# Fitting an antibody to charged and greasy helices

How can one antibody satisfy a surface where acidic and basic side chains lie among aromatic and aliphatic ones? Burying a greasy group releases water, but burying a charge is costly unless a partner awaits it. Our target, an HTH cro/C1-type domain-containing protein from Bacteroidota, poses this problem across its helices and loops.

Target: MKKEDLPQEPGALSRLTRELCYVKNEDGKYETALSKGWDIKKEALDSAWVEVNDRVEEARKAVANGEKSPVYYFMELNLMDLAVLSGYTGFFVFFIKRHLKPSVFSSLSDKKLEKYAKAFDITVDELKNFKG

Starting antibody Fv: VH: QVQLTESGPGLVAPSQSLSITCTVSGFSLTSRLVHWVRQPPGKGLEWLVVILPDGIAFYNSALKSRLSISKDNSKSQVFLKMNSLQTDDTAMYYCARGITMQYWGQGTTLTVSS VL: DIELTQSPATLSVTPGDSVSLSCRASQSVYPYLHWYQQKSHESPRLLIKYASMSVSGIPSRFSGSGSGTDFTLSINSVETEDFGMYFCQQSFGAPFTFGGGTKLEIK

Folding the sequences together gives this model.
Amino acid sequence: MKKEDLPQEPGALSRLTRELCYVKNEDGKYETALSKGWDIKKEALDSAWVEVNDRVEEARKAVANGEKSPVYYFMELNLMDLAVLSGYTGFFVFFIKRHLKPSVFSSLSDKKLEKYAKAFDITVDELKNFKG
Amino acid sequence: QVQLTESGPGLVAPSQSLSITCTVSGFSLTSRLVHWVRQPPGKGLEWLVVILPDGIAFYNSALKSRLSISKDNSKSQVFLKMNSLQTDDTAMYYCARGITMQYWGQGTTLTVSS
Amino acid sequence: DIELTQSPATLSVTPGDSVSLSCRASQSVYPYLHWYQQKSHESPRLLIKYASMSVSGIPSRFSGSGSGTDFTLSINSVETEDFGMYFCQQSFGAPFTFGGGTKLEIK
């Protein structure tokens, strides 16, 4: 099937997942609505949205409780897995995992924080000062 | 450093077409999405359309038949066109950047009057 | 489309009062709910994003809360520069609708 054979109807969700949300599949990996095509059923999309909201709230709580750094919250908020965030920031996944720890995050240089802030479309101050 | 500036014709007669331009600086249209929002005098905000970095657009369904959006990434310009104007299309027209619309232009007024 | 209902339509307050503005969504949109202030003859200004997240350059007296369908913007100790219109807006799904607004006026 060639690209030009795909439906031309722009499904709001199939386009918005590249900017607003990516859904997590059964394997625990993020995929976009474009990867699933334009025939994603409403029920599957509704269930994926409920899961996204729950994960974002759990991430917020984890930051508020001192269990995770702001990087963890903004990853979930922006529907980024470690590989996607590695691509935006240029950090290897190993280092991103370390930055999920509050103690490591609190010692990050402004230069490193700027890379995260740009990836998340926020300011460095917003990233640093996020408490949950 | 991030700036958006709207420009348009100001006054247009009913049944004619609107063309307004949002000129941006301090960011690339290949990396950030842009919205158009309008506000009739003394009324609230009405979201019109968004254009994504890849050029795909999503429209307010009530206005979709009359609206089109496009952009020229190399000129840092986003274009809004609206056909079949009526007097109730009189409003301030804004462009805004980003999912959370943190950056807004100053707006451009469109008056539709005979 | 996702409807956002703001209440009250108008609040008249004395400077120094603390107030809460309500926004109710027709379906769950948490956390993709944002608050804007618009003063007379100005563009909207983002106050709170993602229900409760602070925005750089916004006074700390502004705060947001809520989940699911019910959201609140709180202003602790209103100042004279705070009067104007307040709008909520959702970015959960297109069309990215706004609420009808709440007018905050100084008594």

Every structure and binding outcome here is a computational prediction, not a measurement. H: and L: mark the heavy and light chains, each numbered sequentially; target residues have no prefix.

## H:G98Y

H:G98, in CDR-H3, only grazes D121. The tyrosine variant ranks worse than the starting design, which we keep. No reliable pose emerges, so we can only suspect that the ring lacks room.

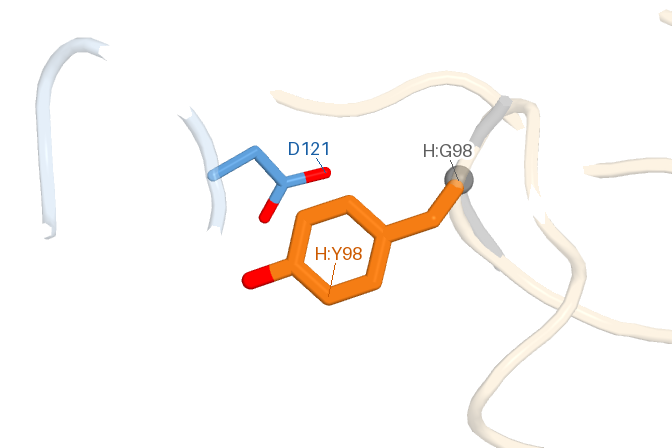
H:G98Y near D121, laid onto the earlier pose, with the old side chain gray, the new one orange and target residues blue. Dashes in these pictures mark polar contacts in a single prediction; the discussion ignores those that don't recur across predictions.

## H:L33R

H:L33, in CDR-H1, has no consistent target contact. With arginine, computed binding goes up, making this the best design so far.

H:R33 hydrogen-bonds to the P10 backbone, despite lying near the like-charged R15. The pose shifts: H:F58 settles against Q8, E9 and P10, while the H:R97–D121 salt bridge and L:F96–L16 contact disappear. Gripping the target's N-terminal stretch plausibly outweighs those losses.

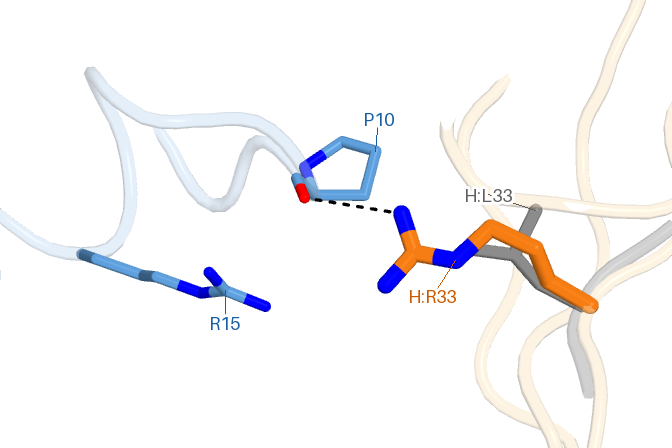
H:L33R with P10 and R15, the old binder laid onto the new pose.

## H:V50I + L:Y30K

H:V50, in CDR-H2, rests against P10, and L:Y30, in CDR-L1, hydrogen-bonds to E57. The pair scores below the best design so far and is dropped.

In a different pose, isoleucine has no stable contact, and lysine touches E57 without forming a salt bridge. Opposite charges do not guarantee pairing, though neither replacement can be blamed alone.

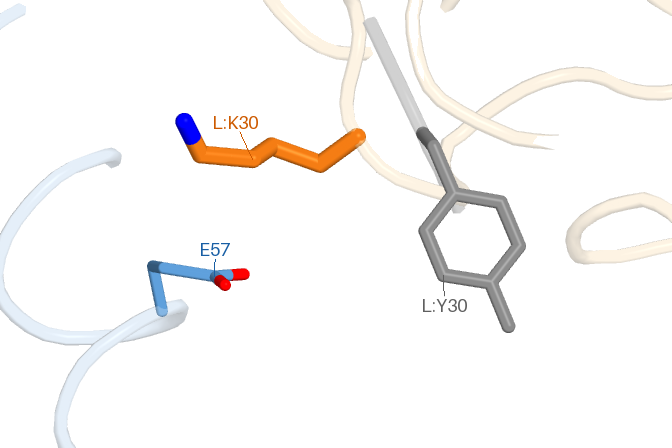
L:Y30K with E57, the old binder laid onto the new pose.

## H:R33G

H:R33 bonds to the P10 backbone, close to R15. Glycine is disfavored by the calculation, so arginine stays.

Glycine makes no lasting contact, and H:F58 leaves Q8–P10 for T17. New salt bridges, H:D54–R18 and H:R97–D121, do not compensate. Arginine's reach probably helps secure the N-terminal stretch.

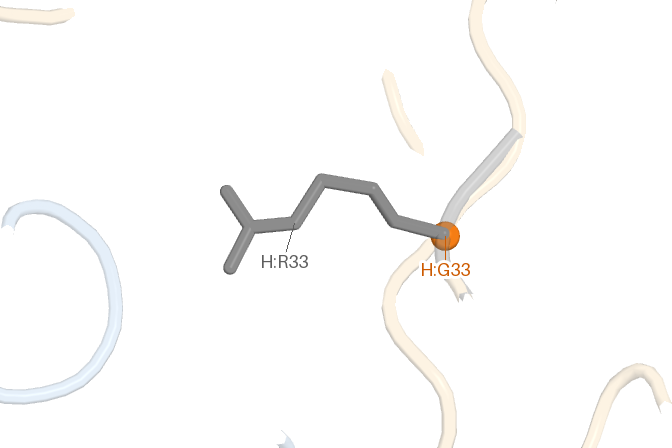
H:R33G, the old binder laid onto the new pose, with no target residue close enough to draw.

## L:F92L + L:F96K

In CDR-L3, L:F92 contacts L13 and W49 and makes backbone hydrogen bonds with A12 and L13; L:F96 lies against P10 and G11. The variant ranks about the same and is not adopted.

Leucine retains only W49, and lysine finds no regular partner. H:R33 and H:F58 release P10, while H:R97 regains D121 and the L:Y30 backbone bonds to N53. Gains and losses may cancel.

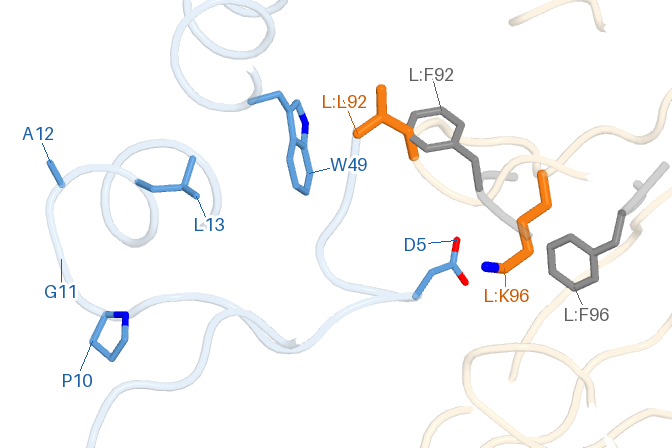
L:F92L + L:F96K with P10, G11, A12, L13 and W49.

## H:R33Y + H:F58Y

H:R33 holds the P10 backbone, and H:F58, in CDR-H2, covers Q8–P10. Together, the tyrosines are expected to reduce affinity, and we keep neither.

H:Y33 touches E9 and P10 and bonds to the E9 backbone. H:Y58 retains only P10, which L:F96 loses. A backbone hydrogen bond from position 33 apparently does not suffice, although the two effects cannot be separated.

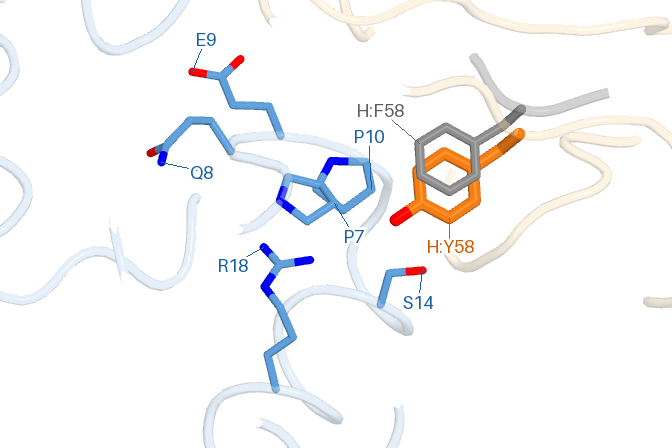
H:F58Y with Q8, E9 and P10.

## H:R32Y + H:I99K

H:R32, in CDR-H1, lies along K118, bonds to its backbone and salt-bridges D121. H:I99, in CDR-H3, meets D121 through packing and a backbone hydrogen bond. The calculation favors this variant, which becomes the best design so far.

Tyrosine rests against K118 and D121, while lysine keeps the backbone bond and reaches N78 with another. H:R97 regains its D121 salt bridge, though H:F58 loses Q8 and E9. Moving positive charge away from K118 and toward a polar partner may help, but the credit belongs to the pair.

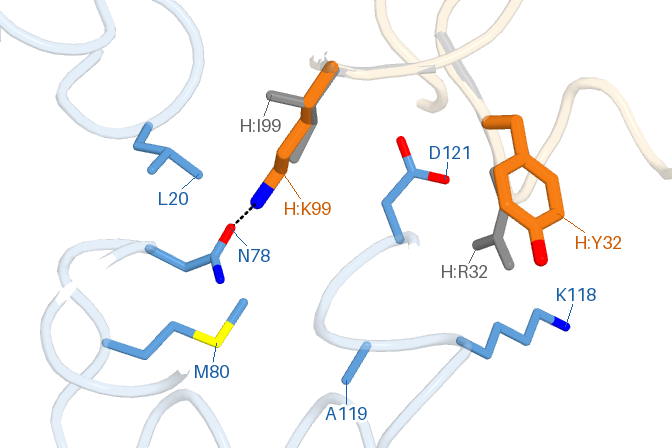
H:R32Y + H:I99K with N78, K118 and D121, the old binder laid onto the new pose.

## L:F92L

L:F92 now leans on W49 alone. Leucine leaves computed binding essentially unchanged, and phenylalanine stays. Despite a shifted pose, leucine also meets W49, suggesting that this contact needs no aromatic ring.

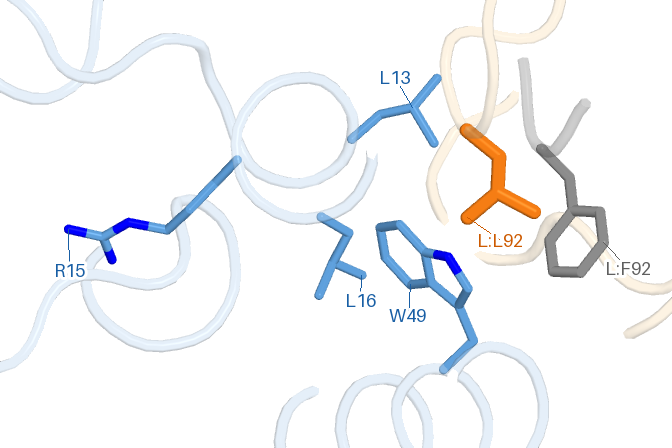
L:F92L with L13, L16 and W49.

## H:S31D

H:S31, in CDR-H1, hydrogen-bonds to K118. Aspartate scores level with serine, which is retained.

A salt bridge to K118 forms, and in the shifted pose H:R33 pairs with E9. These pairings may merely repay the cost of stripping water from the charges.

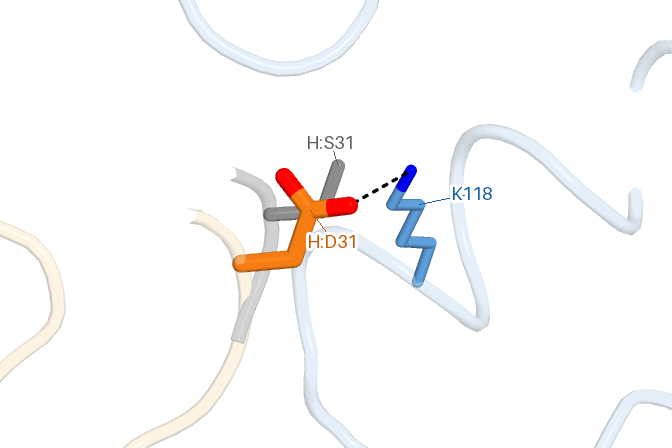
H:S31D with K118.

## H:G98D

H:G98 makes only glancing contact with D121. With aspartate, computed binding goes down sharply, so glycine remains.

The new carboxylate presses against the like-charged D121, which loses both H:Y32 and H:R97. Repulsion is a likely contributor; since neutral tyrosine also fared worse, space is probably tight too.

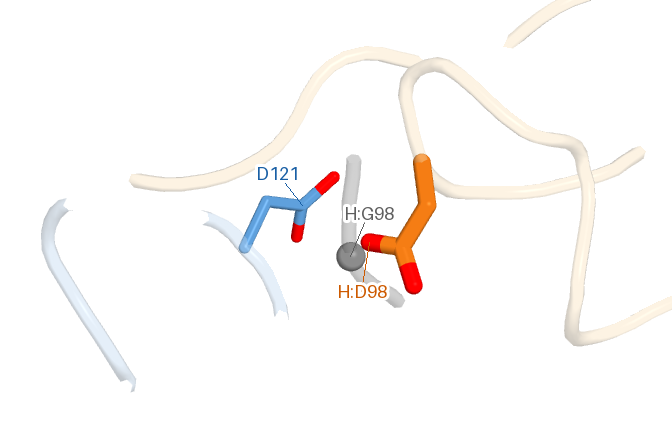
H:G98D with D121.

## L:S54K

L:S54, in CDR-L2, just brushes E126. The calculation shows no real preference for lysine, and serine stays.

Lysine likewise only skims E126, apparently too peripheral to pair with it. The H:R97–D121 bridge and L:M53–E126 contact vanish without evident cost.

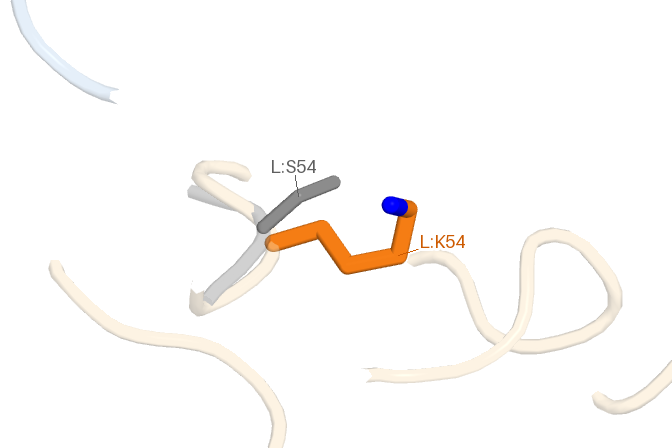
L:S54K, with no target residue close enough to draw.

## L:A94E

L:A94, in CDR-L3, has no persistent partner. Glutamate is expected to leave affinity about the same and is not carried forward.

It touches P10 and hydrogen-bonds to S14, while H:L52 and H:D54 reach Q8. The contacts do not explain why no benefit follows.

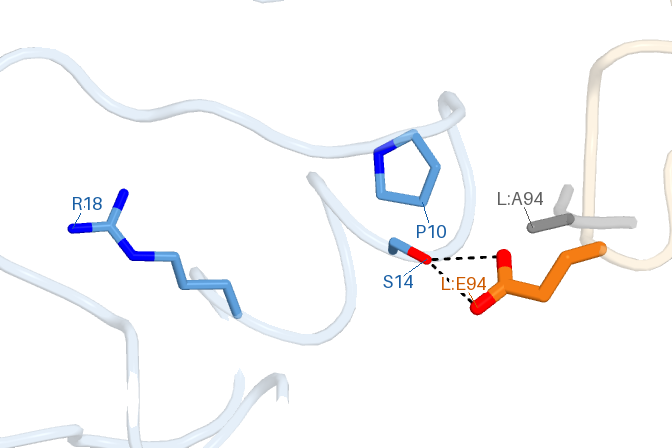
L:A94E with P10, S14 and R18.

## L:K49R + L:Y50N

The framework residue L:K49 salt-bridges E126, and L:Y50, in CDR-L2, sits against L77. This variant ranks far worse and is discarded.

Arginine preserves the bridge and adds a bond to the D121 backbone; asparagine still touches L77. A small polar amide may cover leucine poorly, or the bulkier arginine may disturb the fit. This pairing cannot tell us which.

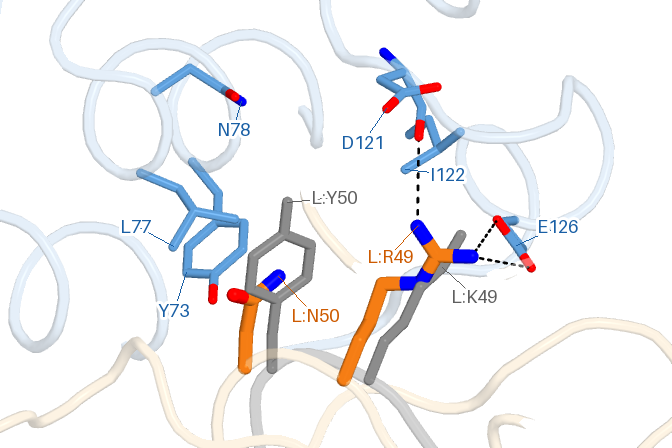
L:K49R + L:Y50N with L77, D121 and E126.

## H:I56A

H:I56, in CDR-H2, contacts the target's Y30. Alanine ranks alongside isoleucine, which we keep. The contact disappears, so it probably contributes little.

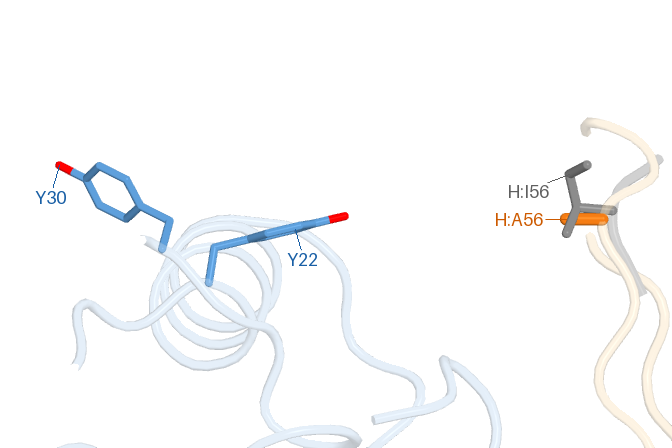
H:I56A with the target's Y22 and Y30.

## L:K49V

L:K49 pairs with E126. Valine scores far below the best design so far, and lysine stays.

Short and uncharged, valine makes no sustained contact, and L:M53 also loses E126. This single replacement suggests that the salt bridge matters greatly, although the earlier arginine variant shows that keeping it is no guarantee.

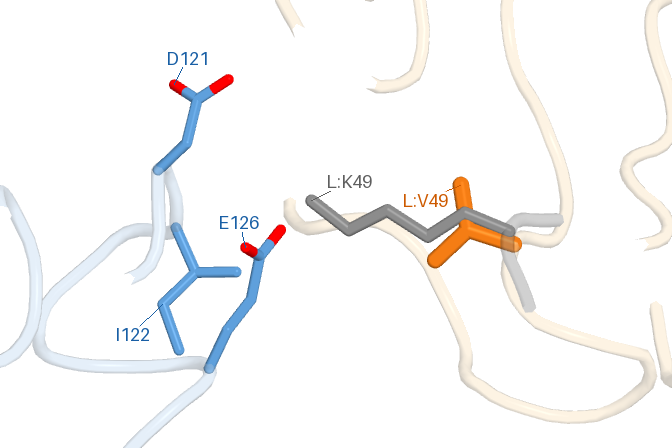
L:K49V with D121, I122 and E126.

## L:P31V

L:P31, in CDR-L1, nestles against V56. Valine is expected to enhance affinity, giving a new best design so far.

Valine itself only grazes L77. However, L:Y30 trades its E57 hydrogen bond for packing against W49 and N53, and H:R33 salt-bridges E9. The benefit is probably indirect: removing proline's constraint may let the loop settle differently.

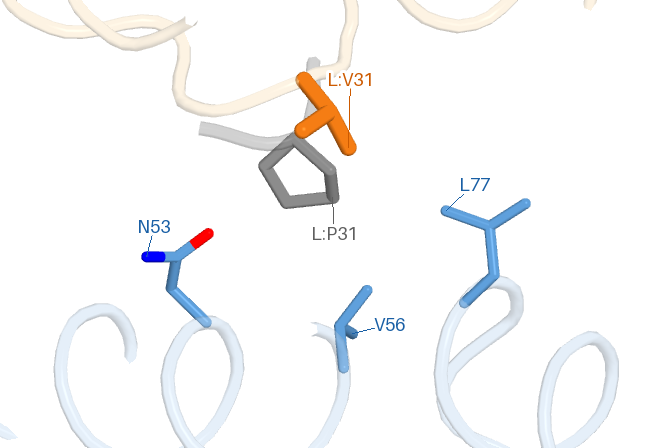
L:P31V with N53, V56 and L77.

## The resulting design

The overall best carries H:R32Y + H:L33R + H:I99K + L:P31V. It ranks far better than the start, and its interface is predicted with confidence.

Final sequence: VH: QVQLTESGPGLVAPSQSLSITCTVSGFSLTSYRVHWVRQPPGKGLEWLVVILPDGIAFYNSALKSRLSISKDNSKSQVFLKMNSLQTDDTAMYYCARGKTMQYWGQGTTLTVSS VL: DIELTQSPATLSVTPGDSVSLSCRASQSVYVYLHWYQQKSHESPRLLIKYASMSVSGIPSRFSGSGSGTDFTLSINSVETEDFGMYFCQQSFGAPFTFGGGTKLEIK

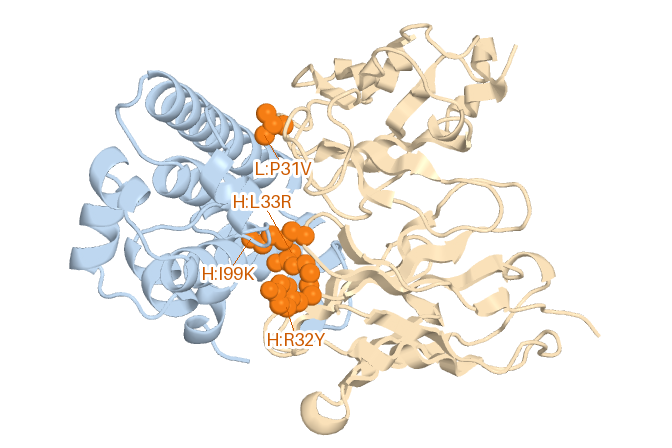
The final complex, target pale blue and binder pale orange, with side chains that differ from the start as orange spheres.

## What this target wants

The predictions favor positive side chains within reach of the target's acids: L:K49 at E126 and H:R33 at E9. H:R97 pairs with D121, though that bridge comes and goes without tracking the ranking. As a pair, aromatic H:Y32 against K118 and D121 and long, polar H:K99 at N78 are also favored.

On the greasy face, the modelled interface places tyrosines L:Y30, L:Y32 and L:Y50 over W49 and L77, L:M53 against F74 and I122, and phenylalanine or leucine at L:92 against W49. Valine is preferred to proline at L:31. Small polar H:S31 and L:S56 supply hydrogen bonds to K118 and to T123 and E126, respectively.

The calculations argue against bulk or negative charge at H:98, stripping the side chain from H:33, losing the L:49 charge, and combining L:K49R + L:Y50N. Added charges at H:31, L:54 and L:94 bring no predicted gain.